Editing a minibinder against ribonuclease VapC

The target was ribonuclease VapC from Chloroflexota.

Target sequence: MTCFLDANVAIHALGNDGNAAPPCQEILNLGEAHPGACRTSAEVFQEVLHVLGRQQLRSRLAVTLRLLDGATGRNAASLLRSDVLRAATADLPPNLQARDRVHLAVMARLGITSIISTDRAFDGIPGITRLDPLTLDSWRDTVFTATP

Starting binder sequence: HSRRRSRRESDEEIEELLDSISSRIAFSAFYILRLIDSGGGGGSEEEKKEIIRKALRKMDKKDARAVKALLAVMLEEDEEEEEEQ

Computed backbone of the complex, before any changes:
Amino acid sequence: MTCFLDANVAIHALGNDGNAAPPCQEILNLGEAHPGACRTSAEVFQEVLHVLGRQQLRSRLAVTLRLLDGATGRNAASLLRSDVLRAATADLPPNLQARDRVHLAVMARLGITSIISTDRAFDGIPGITRLDPLTLDSWRDTVFTATP
Amino acid sequence: HSRRRSRRESDEEIEELLDSISSRIAFSAFYILRLIDSGGGGGSEEEKKEIIRKALRKMDKKDARAVKALLAVMLEEDEEEEEEQ
């Protein structure tokens, strides 16, 4: 089972942002140790760049992006024009931000239905399971298995 | 003189270093940076060096060497950005 890793996991892990930082760091560690468990996309990298780049700490940003790359099997999917166009017309709740709609479009293209995210906006979307970092212990053994 | 040529080569060296660094090493470096930021705010260079030295001493030699190398890169670029502001 492959999960999609949302940008907020990396942002919490390296941004020292409250009680989500420790479980998000552990998720990045687990993704690195279990290649193929997590995947992400170039849009997630751009989101991390946008959010953290406002601080103008280039070296810390570069480290964060490399950790994200390692945690997702060095296999981030390109963002396609068609992902964005489908995101614009998808039948999704109107309160979803444009970026979240793009993540879901990429997930659909990759055949991924689980997203590791602190964003509750993914709750209640038909066919999508949100895996909350704050409850990591409840799902970690399902996602991060010692499979050959 | 350590101007743009050195900075560009440093960026390429940073990428190569980061491609080989494990999450454990990177999180250790970020932890030490947080100690520097929270422990002093605007502390002297000697206070920053002492924080780094004490933290590295608690690691095995291989990890300490990797963390020290990463910190050197990260702190050097932070200093360059401060001067540009």
């Amino acid at each position: 089972m492959t999960c999609f890793l949302d940008a907020n996991v990396a942002i919490h892990a390296l941004g020292n942002d409250g009680n989500a930082a420790p479980p998000c760091q552990e998720i990045l560690n687990l993704g690195e140790a279990h290649p193929g468990a997590c995947r992400t996309s170039a849009e997630v990298f751009q989101e991390v760049l946008h959010v953290l780049g406002r601080q103008q700490l280039r070296s810390r940003l570069a480290v964060t992006l490399r950790l994200l790359d390692g945690a997702t099997g060095r296999n981030a999917a390109s963002l396609l024009r068609s992902d964005v166009l489908r995101a614009a017309t998808a039948d999704l709740p109107p309160n979803l931000q444009a970026r979240d709609r793009v993540h879901l479009a990429v997930m659909a293209r990759l055949g991924i239905t689980s997203i590791i995210s602190t964003d509750r906006a993914f709750d209640g979307i038909p066919g999508i399971t949100r895996l909350d970092p704050l409850t990591l212990d409840s799902w970690r053994d399902t996602v991060f298995t010692a499979t050959p | 003189h350590s101007r743009r040529r050195s900075r560009r080569e440093s960026d390429e060296e940073i990428e190569e270093l980061l491609d080989s660094i494990s999450s454990r090493i990177a999180f250790s470096a970020f932890y030490i940076l947080r100690l520097i930021d929270s422990g002093g705010g605007g502390g002297s260079e000697e206070e920053k060096k002492e924080i780094i030295r004490k933290a590295l001493r608690k690691m095995d030699k291989k990890d300490a060497r990797a963390v020290k190398a990463l910190l050197a890169v990260m702190l050097e670029e932070d200093e360059e950005e401060e001067e540009e502001q």

All structures and binding effects described here were computed rather than measured, and they may be mistaken.

Trial 1 made the edit E81I in binder helix 4, and predicted binding was unchanged. The glutamate had rested against target L57, and isoleucine did the same. A hydrophobic side chain is a natural partner for leucine, but the methylene groups of glutamate can also supply some nonpolar contact. The starting design remained the parent sequence, the best so far and the basis for the next edit.

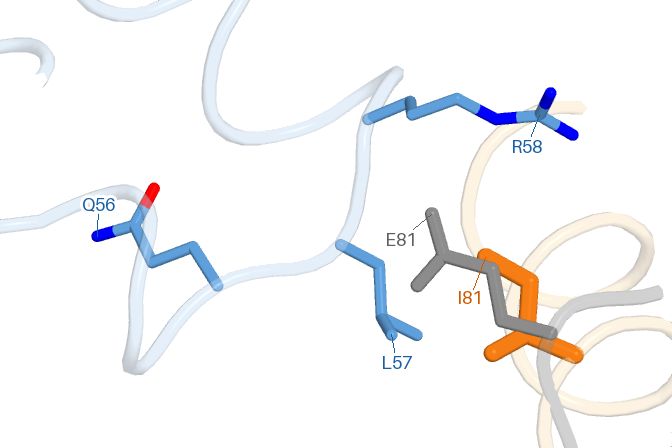
Binder edit E81I is shown with target Q56, L57 and R58, with the old side chain in gray, the new one in orange and target residues in blue. Throughout, dashed lines are the polar contacts of just the one model drawn; the text follows the consensus of the predictions, so the two can differ.

Trial 2 tried I14L+E81I, which ranked about level with the parent sequence. In binder helix 1, I14 had lacked a consistent partner, whereas leucine reached target S59. Binder I81 again lay against target L57. The added contact brought no evident benefit, and neither edit was kept.

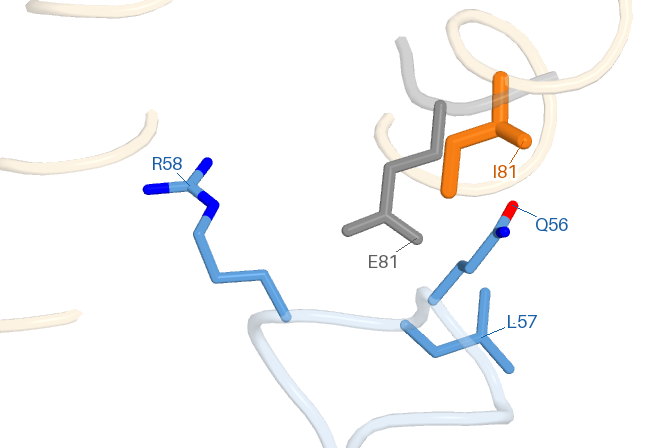
Binder edit E81I is shown beside target Q56, L57 and R58.

In trial 3, L33G in binder helix 2 was computed to be unfavorable. The leucine had leaned on target R60, and with glycine the binder could not be placed reliably on the target. Glycine both removes a side chain and makes a helix more flexible, so the cost may have come from lost packing, a less stable helix or both. The edit was dropped.

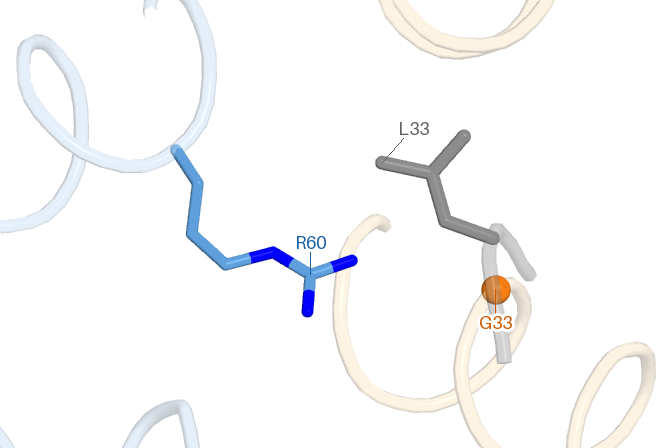
Binder edit L33G is shown with target R60.

Trial 4 combined S23N+F27M+D37E, all in helix 2, and predicted binding was weaker. In the parent sequence, S23 hydrogen-bonded to target N29 and E32, F27 nestled among target L14, Q25, L28, N29 and L67, and D37 formed a salt bridge with target R60. The variant gave no dependable binding arrangement and was discarded. Exchanging a broad aromatic ring for flexible methionine was a plausible cause, but the three edits could not be separated.

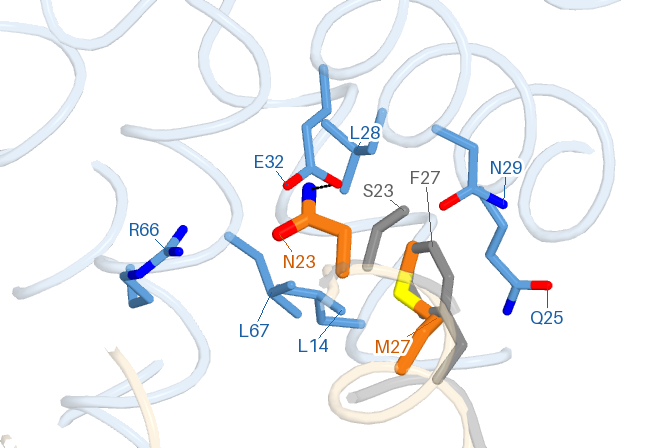
Binder edits F27M and S23N are shown with target L14, Q25, L28, N29, E32, R66 and L67.

Trial 5 tested D37L alone, and the predicted effect was negative. Leucine is close to aspartate in size but cannot form its salt bridge with target R60, and the binder's position became uncertain. This suggested that the negative charge at binder position 37 mattered. The aspartate stayed.

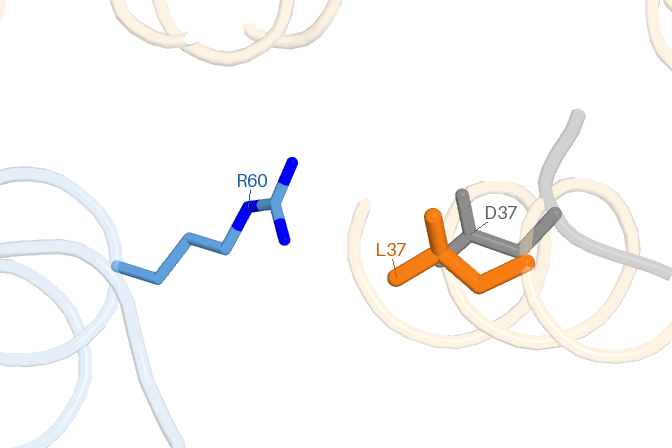
Binder edit D37L is shown next to target R60.

Trial 6 introduced L33E+R34L and ranked worse. Binder L33 had contacted target R60, and its helix 2 neighbor R34 had contacted target N16. Although a glutamate near an arginine might seem attractive, no trustworthy complex emerged to show such a pairing. The result fitted trial 3 in suggesting a preference for leucine at binder position 33, though R34L may have contributed. Both edits were set aside.

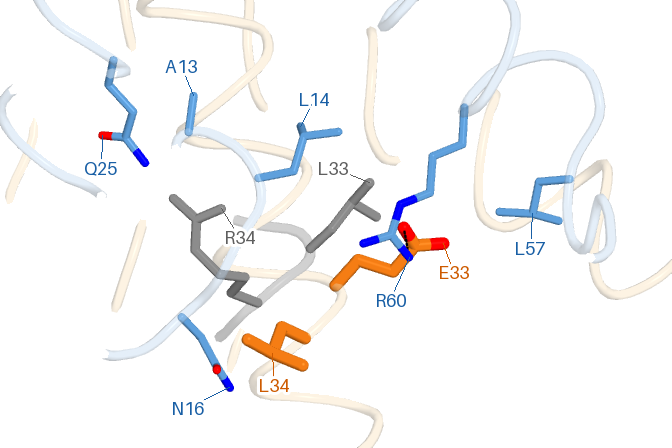
Binder edits R34L and L33E are shown with target A13, L14, N16, Q25, L57 and R60.

With F27Y+R34Y in trial 7, predicted binding was reduced. The modelled complex was too uncertain to reveal new contacts. Tyrosine adds a hydroxyl to the ring that had sat among target L14, L28 and L67, and burying a polar group without a partner is costly. That could explain the result, although the edit facing target N16 was not excluded. The parent sequence stood.

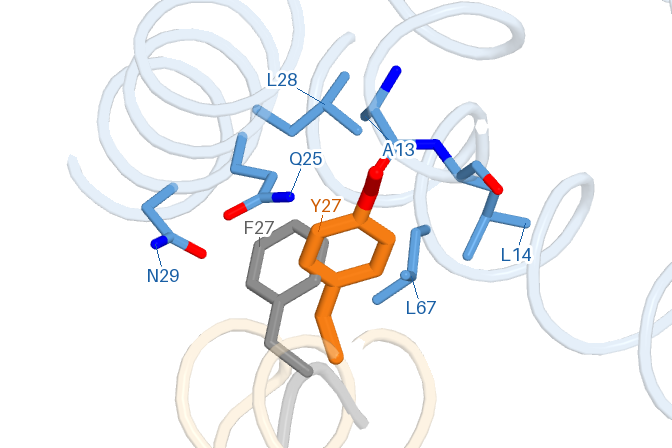
Binder edit F27Y is shown among target A13, L14, Q25, L28, N29 and L67.

Trial 8, R34Q+E81I, left predicted binding unchanged. Binder Q34 preserved the contact with target N16 and added hydrogen bonds to that residue and to the backbone of target G15, while binder I81 only grazed target L57. Binder R7 no longer lay near the like-charged target R58, and binder L33 lost contact with target R60. Gains and losses may have offset each other, and the edits were not retained.

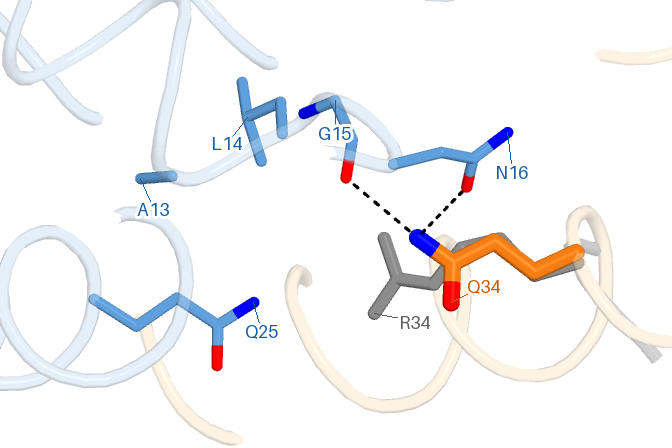
Binder edit R34Q is shown with target A13, L14, G15, N16 and Q25.

Trial 9 paired A26V+D37E in helix 2, and the predicted effect was neutral. Binder position 26 switched its contact from target L67 to target V63, and binder E37 maintained the salt bridge with target R60. Elsewhere, binder R7 settled against target R58 and binder F27 lost target N29. Read alongside D37L, this suggested that charge mattered more than length at position 37, and that D37E was an unlikely sole cause of the decline in trial 4. Neither edit was adopted.

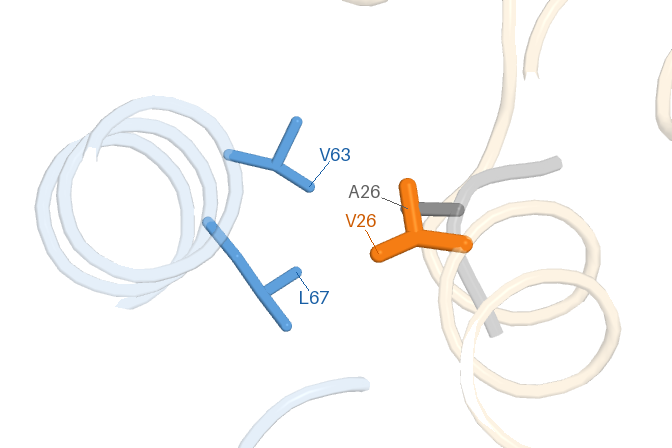
Binder edit A26V is shown with target V63 and L67.

In trial 10, E81V ranked about the same as the parent sequence and was not kept. The short valine gave up the contact that glutamate had made with target L57. Since its loss had no apparent cost, that contact probably contributed little.

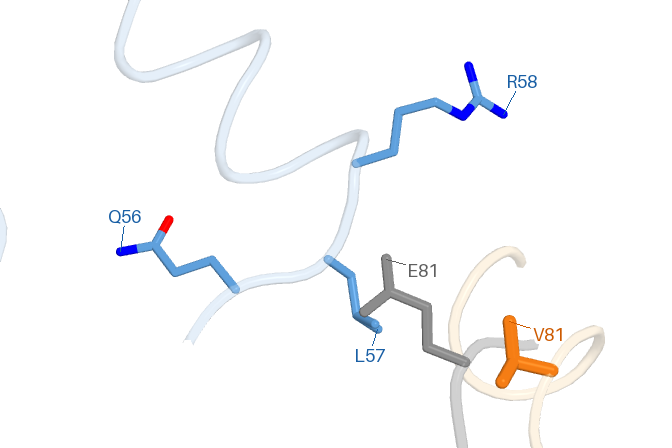
Binder edit E81V is shown with target Q56, L57 and R58.

Trial 11 made L70I in helix 4, which was computed to be neutral. Leucine and isoleucine each only brushed target V63, so moving the branch point of the side chain probably altered little at the interface. The leucine remained.

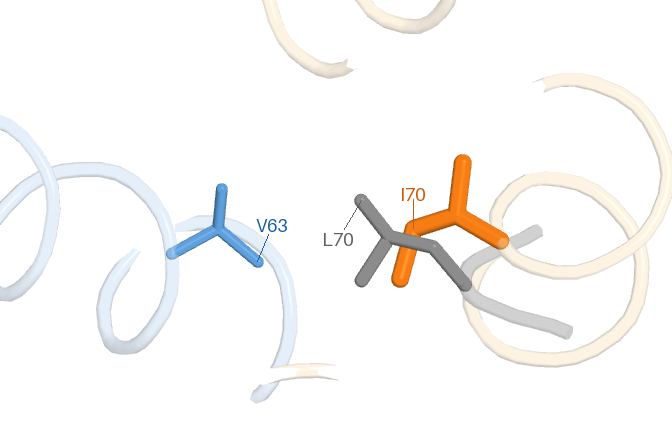
Binder edit L70I is shown near target V63.

Trial 12 brought together S23P+A55E+E81I, and predicted binding was stronger. At binder position 23, serine's hydrogen bonds to target N29 and E32 gave way to a proline ring lying against target E32 and L67. Proline is often well accommodated near the start of a helix, and here it may have stiffened the backbone while adding nonpolar contact. Position 55, in binder helix 3, had no lasting contact before or after. Binder I81 met target Q56, and binder F27 lost target N29. E81I had been neutral alone, which pointed toward the other edits without isolating either. All three entered the parent sequence.

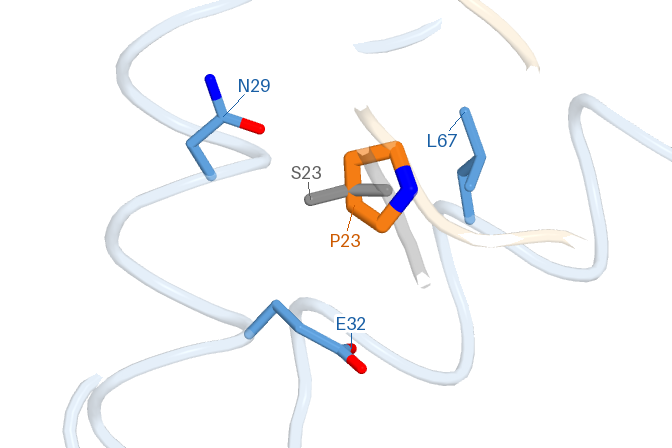
Binder edit S23P is shown with target N29, E32 and L67.

Trial 13 tried R34E+E77Y, and predicted binding was unchanged. In the new parent sequence, R34 hydrogen-bonded to the backbone of target G15 and N16 and lay against target N16 and D17, whereas glutamate only skimmed that region. In helix 4, Y77 still touched target S59 but lacked the hydrogen bonds that E77 had made to it. Binder D78 picked up hydrogen bonds to target S59 and binder M74 reached target V63, which may have compensated. The edits were not carried forward.

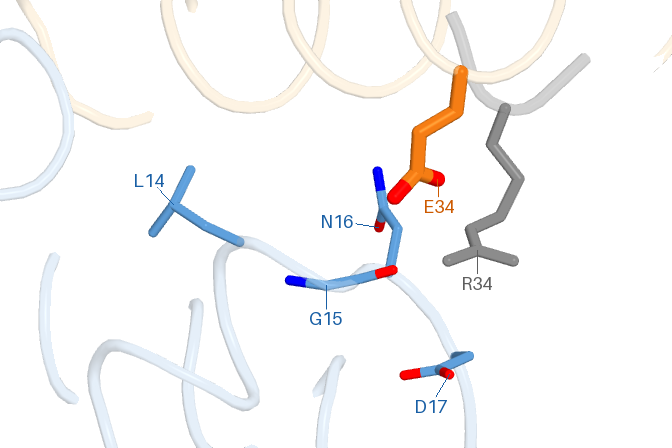
Binder edit R34E is shown with target L14, G15, N16 and D17.

In trial 14, I25V+V73I ranked better. Position 25 in binder helix 2 made no regular contact with the target in either form, and position 73 in helix 4 went from a faint touch on target S59 to no consistent contact. The contacts did not explain the gain, though a change in the binder's internal packing was possible. Both edits joined the parent sequence.

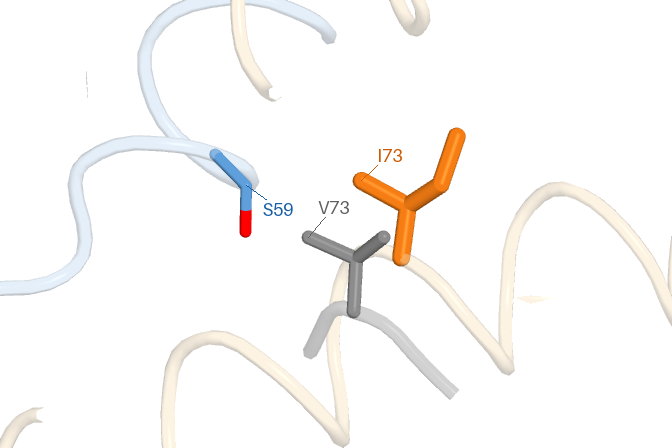
Binder edit V73I is shown with target S59.

Trial 15 tested D78Q in helix 4, and the predicted effect was positive. The aspartate had formed a salt bridge with target R60, while glutamine made only glancing contact with target L57. Binder L33 and M74 also parted from target R60, as binder F27 gained target A13 and binder L70 gained target V63. This single edit could be credited with the improvement, perhaps because releasing the salt bridge let the binder settle toward the nonpolar surface. It also hinted that the value of binder L33 went beyond touching target R60. Q78 became part of the parent sequence.

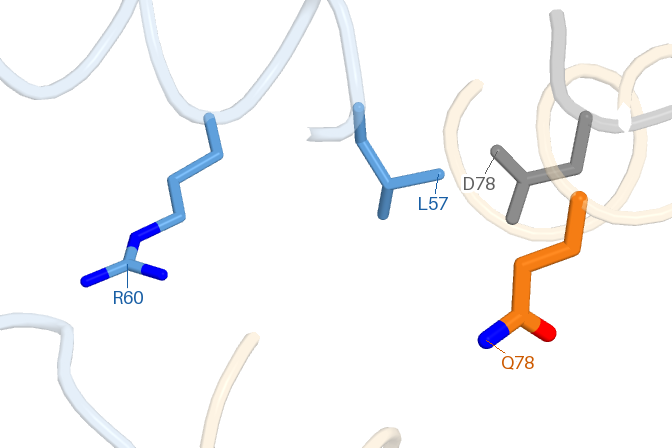
Binder edit D78Q is shown with target L57 and R60.

Trial 16 combined I14L+A26I, which was computed to be favorable. Binder L14 reached target S59, as in trial 2. Binder A26 had scarcely reached target L14, V63 and L67, but isoleucine sat against both V63 and L67. Binder R7 came against target R58, and backbone-mediated hydrogen bonds linked binder I21 to target R66 and binder R34 to target L14. The salt bridge from binder D19 to target R66 disappeared, as did the contacts gained in trial 15. Better filling at position 26 was a reasonable interpretation, although the smaller valine had brought no gain in trial 9 and neither edit was tested alone. Both were carried forward.

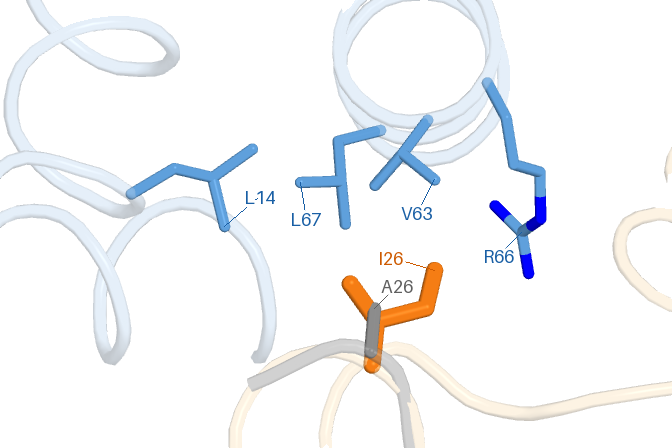
Binder edit A26I is shown with target L14, V63, R66 and L67.

With L18I+R34Y in trial 17, the predicted effect was neutral. In helix 1, I18 reproduced leucine's contacts with target A62, V63 and R66, including the backbone hydrogen bond. Binder Y34 rested on target N16 in place of arginine's hydrogen bonds to target L14, G15 and N16, and binder F27 regained target A13. Tolerance of R34Y here made F27Y the likelier source of the loss in trial 7, although the surrounding sequence differed. The parent sequence was retained.

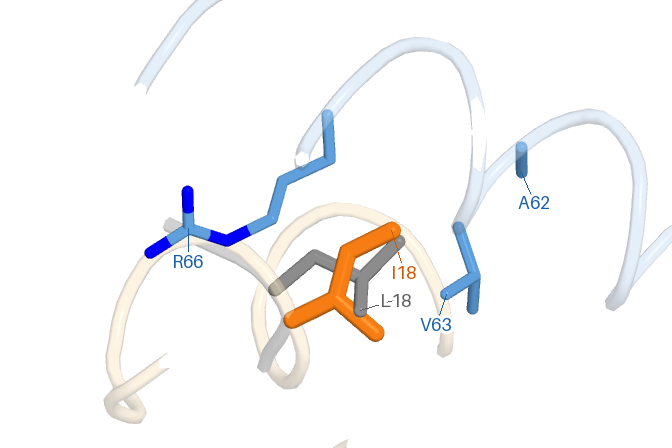
Binder edit L18I is shown with target A62, V63 and R66.

Trial 18 made S10R+M74V, and predicted binding was improved. Neither residue at position 10 in helix 1 engaged the target consistently, and both residues at position 74 in helix 4 only grazed target S59. Binder R34 gained packing against target N16 and lost its hydrogen bond to the backbone of target L14. These small shifts offered no clear explanation. Both edits were adopted.

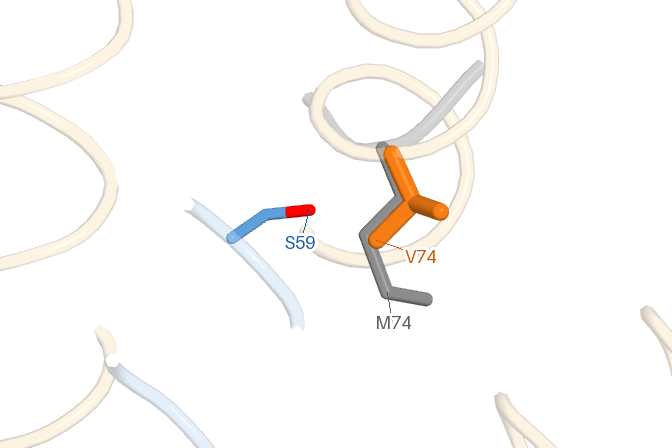
Binder edit M74V is shown near target S59.

Trial 19 introduced R7Q+P23Y+F27L, and predicted binding was far weaker. In helix 1, Q7 stayed against target R58 without the like-charge pairing. Binder Y23 spread over target L28, E32, L67 and G70 and hydrogen-bonded to the backbone of target R66, L67, G70 and A71. Binder L27, however, held only target Q25 and L67, losing target L14 and L28. Binder L18 lost target A62, and binder L18 and I21 lost their backbone hydrogen bonds to target R66, although there were gains too, including the return of binder D19's salt bridge. The bulky tyrosine may have displaced the neighboring backbone while leucine underfilled the space left by phenylalanine, but no edit was isolated. All three were rejected.

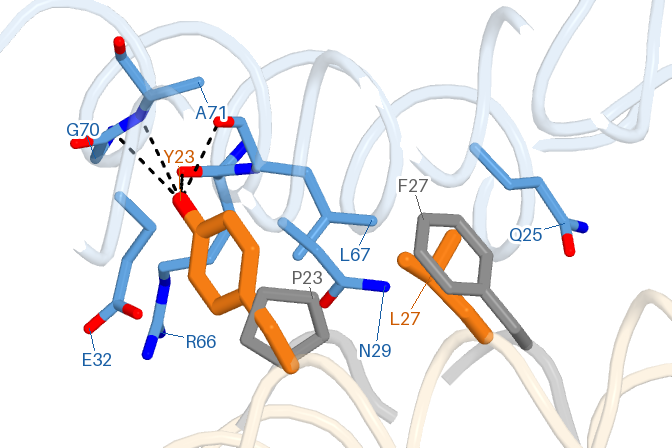
Binder edits P23Y and F27L are shown with target Q25, N29, E32, R66, L67, G70 and A71.

The best design overall came from trial 18 and carried S10R+I14L+S23P+I25V+A26I+A55E+V73I+M74V+D78Q+E81I. It ranked far better than the starting design, and its interface was predicted with confidence.

Final binder sequence: HSRRRSRRERDEELEELLDSISPRVIFSAFYILRLIDSGGGGGSEEEKKEIIRKELRKMDKKDARAVKALLAIVLEEQEEIEEEQ

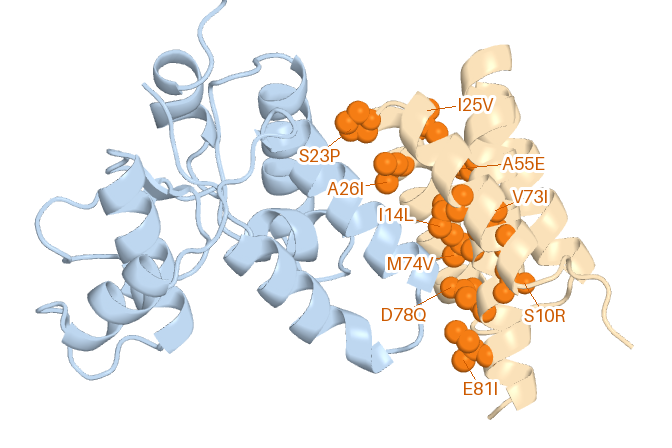
The whole final complex is shown with the target in pale blue, the binder in pale orange and the side chains that differ from the start as orange spheres.

The predictions favored a binder that covered the nonpolar surface formed by target L14, L28, V63 and L67. Binder F27 and F30 supplied aromatic rings, I26 and P23 added compact nonpolar contact, and position 18 accepted leucine or isoleucine against target A62, V63 and R66. Around this core, binder L18 and I21 made backbone hydrogen bonds with target R66, binder D11 paired with target R58, and binder E77 hydrogen-bonded to target R58 and S59. The roles of binder D11, I21 and F30 rested on modelled contacts alone, since none was edited.

The predictions also favored leucine at binder position 33 and an acidic residue at 37, although neither was among the final contacts, and glutamine over aspartate at 78. Binder positions 34 and 81 tolerated varied side chains. The changes to avoid were glycine at 33, leucine in place of the acid at 37 and, on the evidence of combined edits only, replacing F27 or putting a bulky ring at 23. Extra hydrogen bonds and salt bridges did not reliably improve predicted binding, and every design that ranked better kept the aromatic core intact.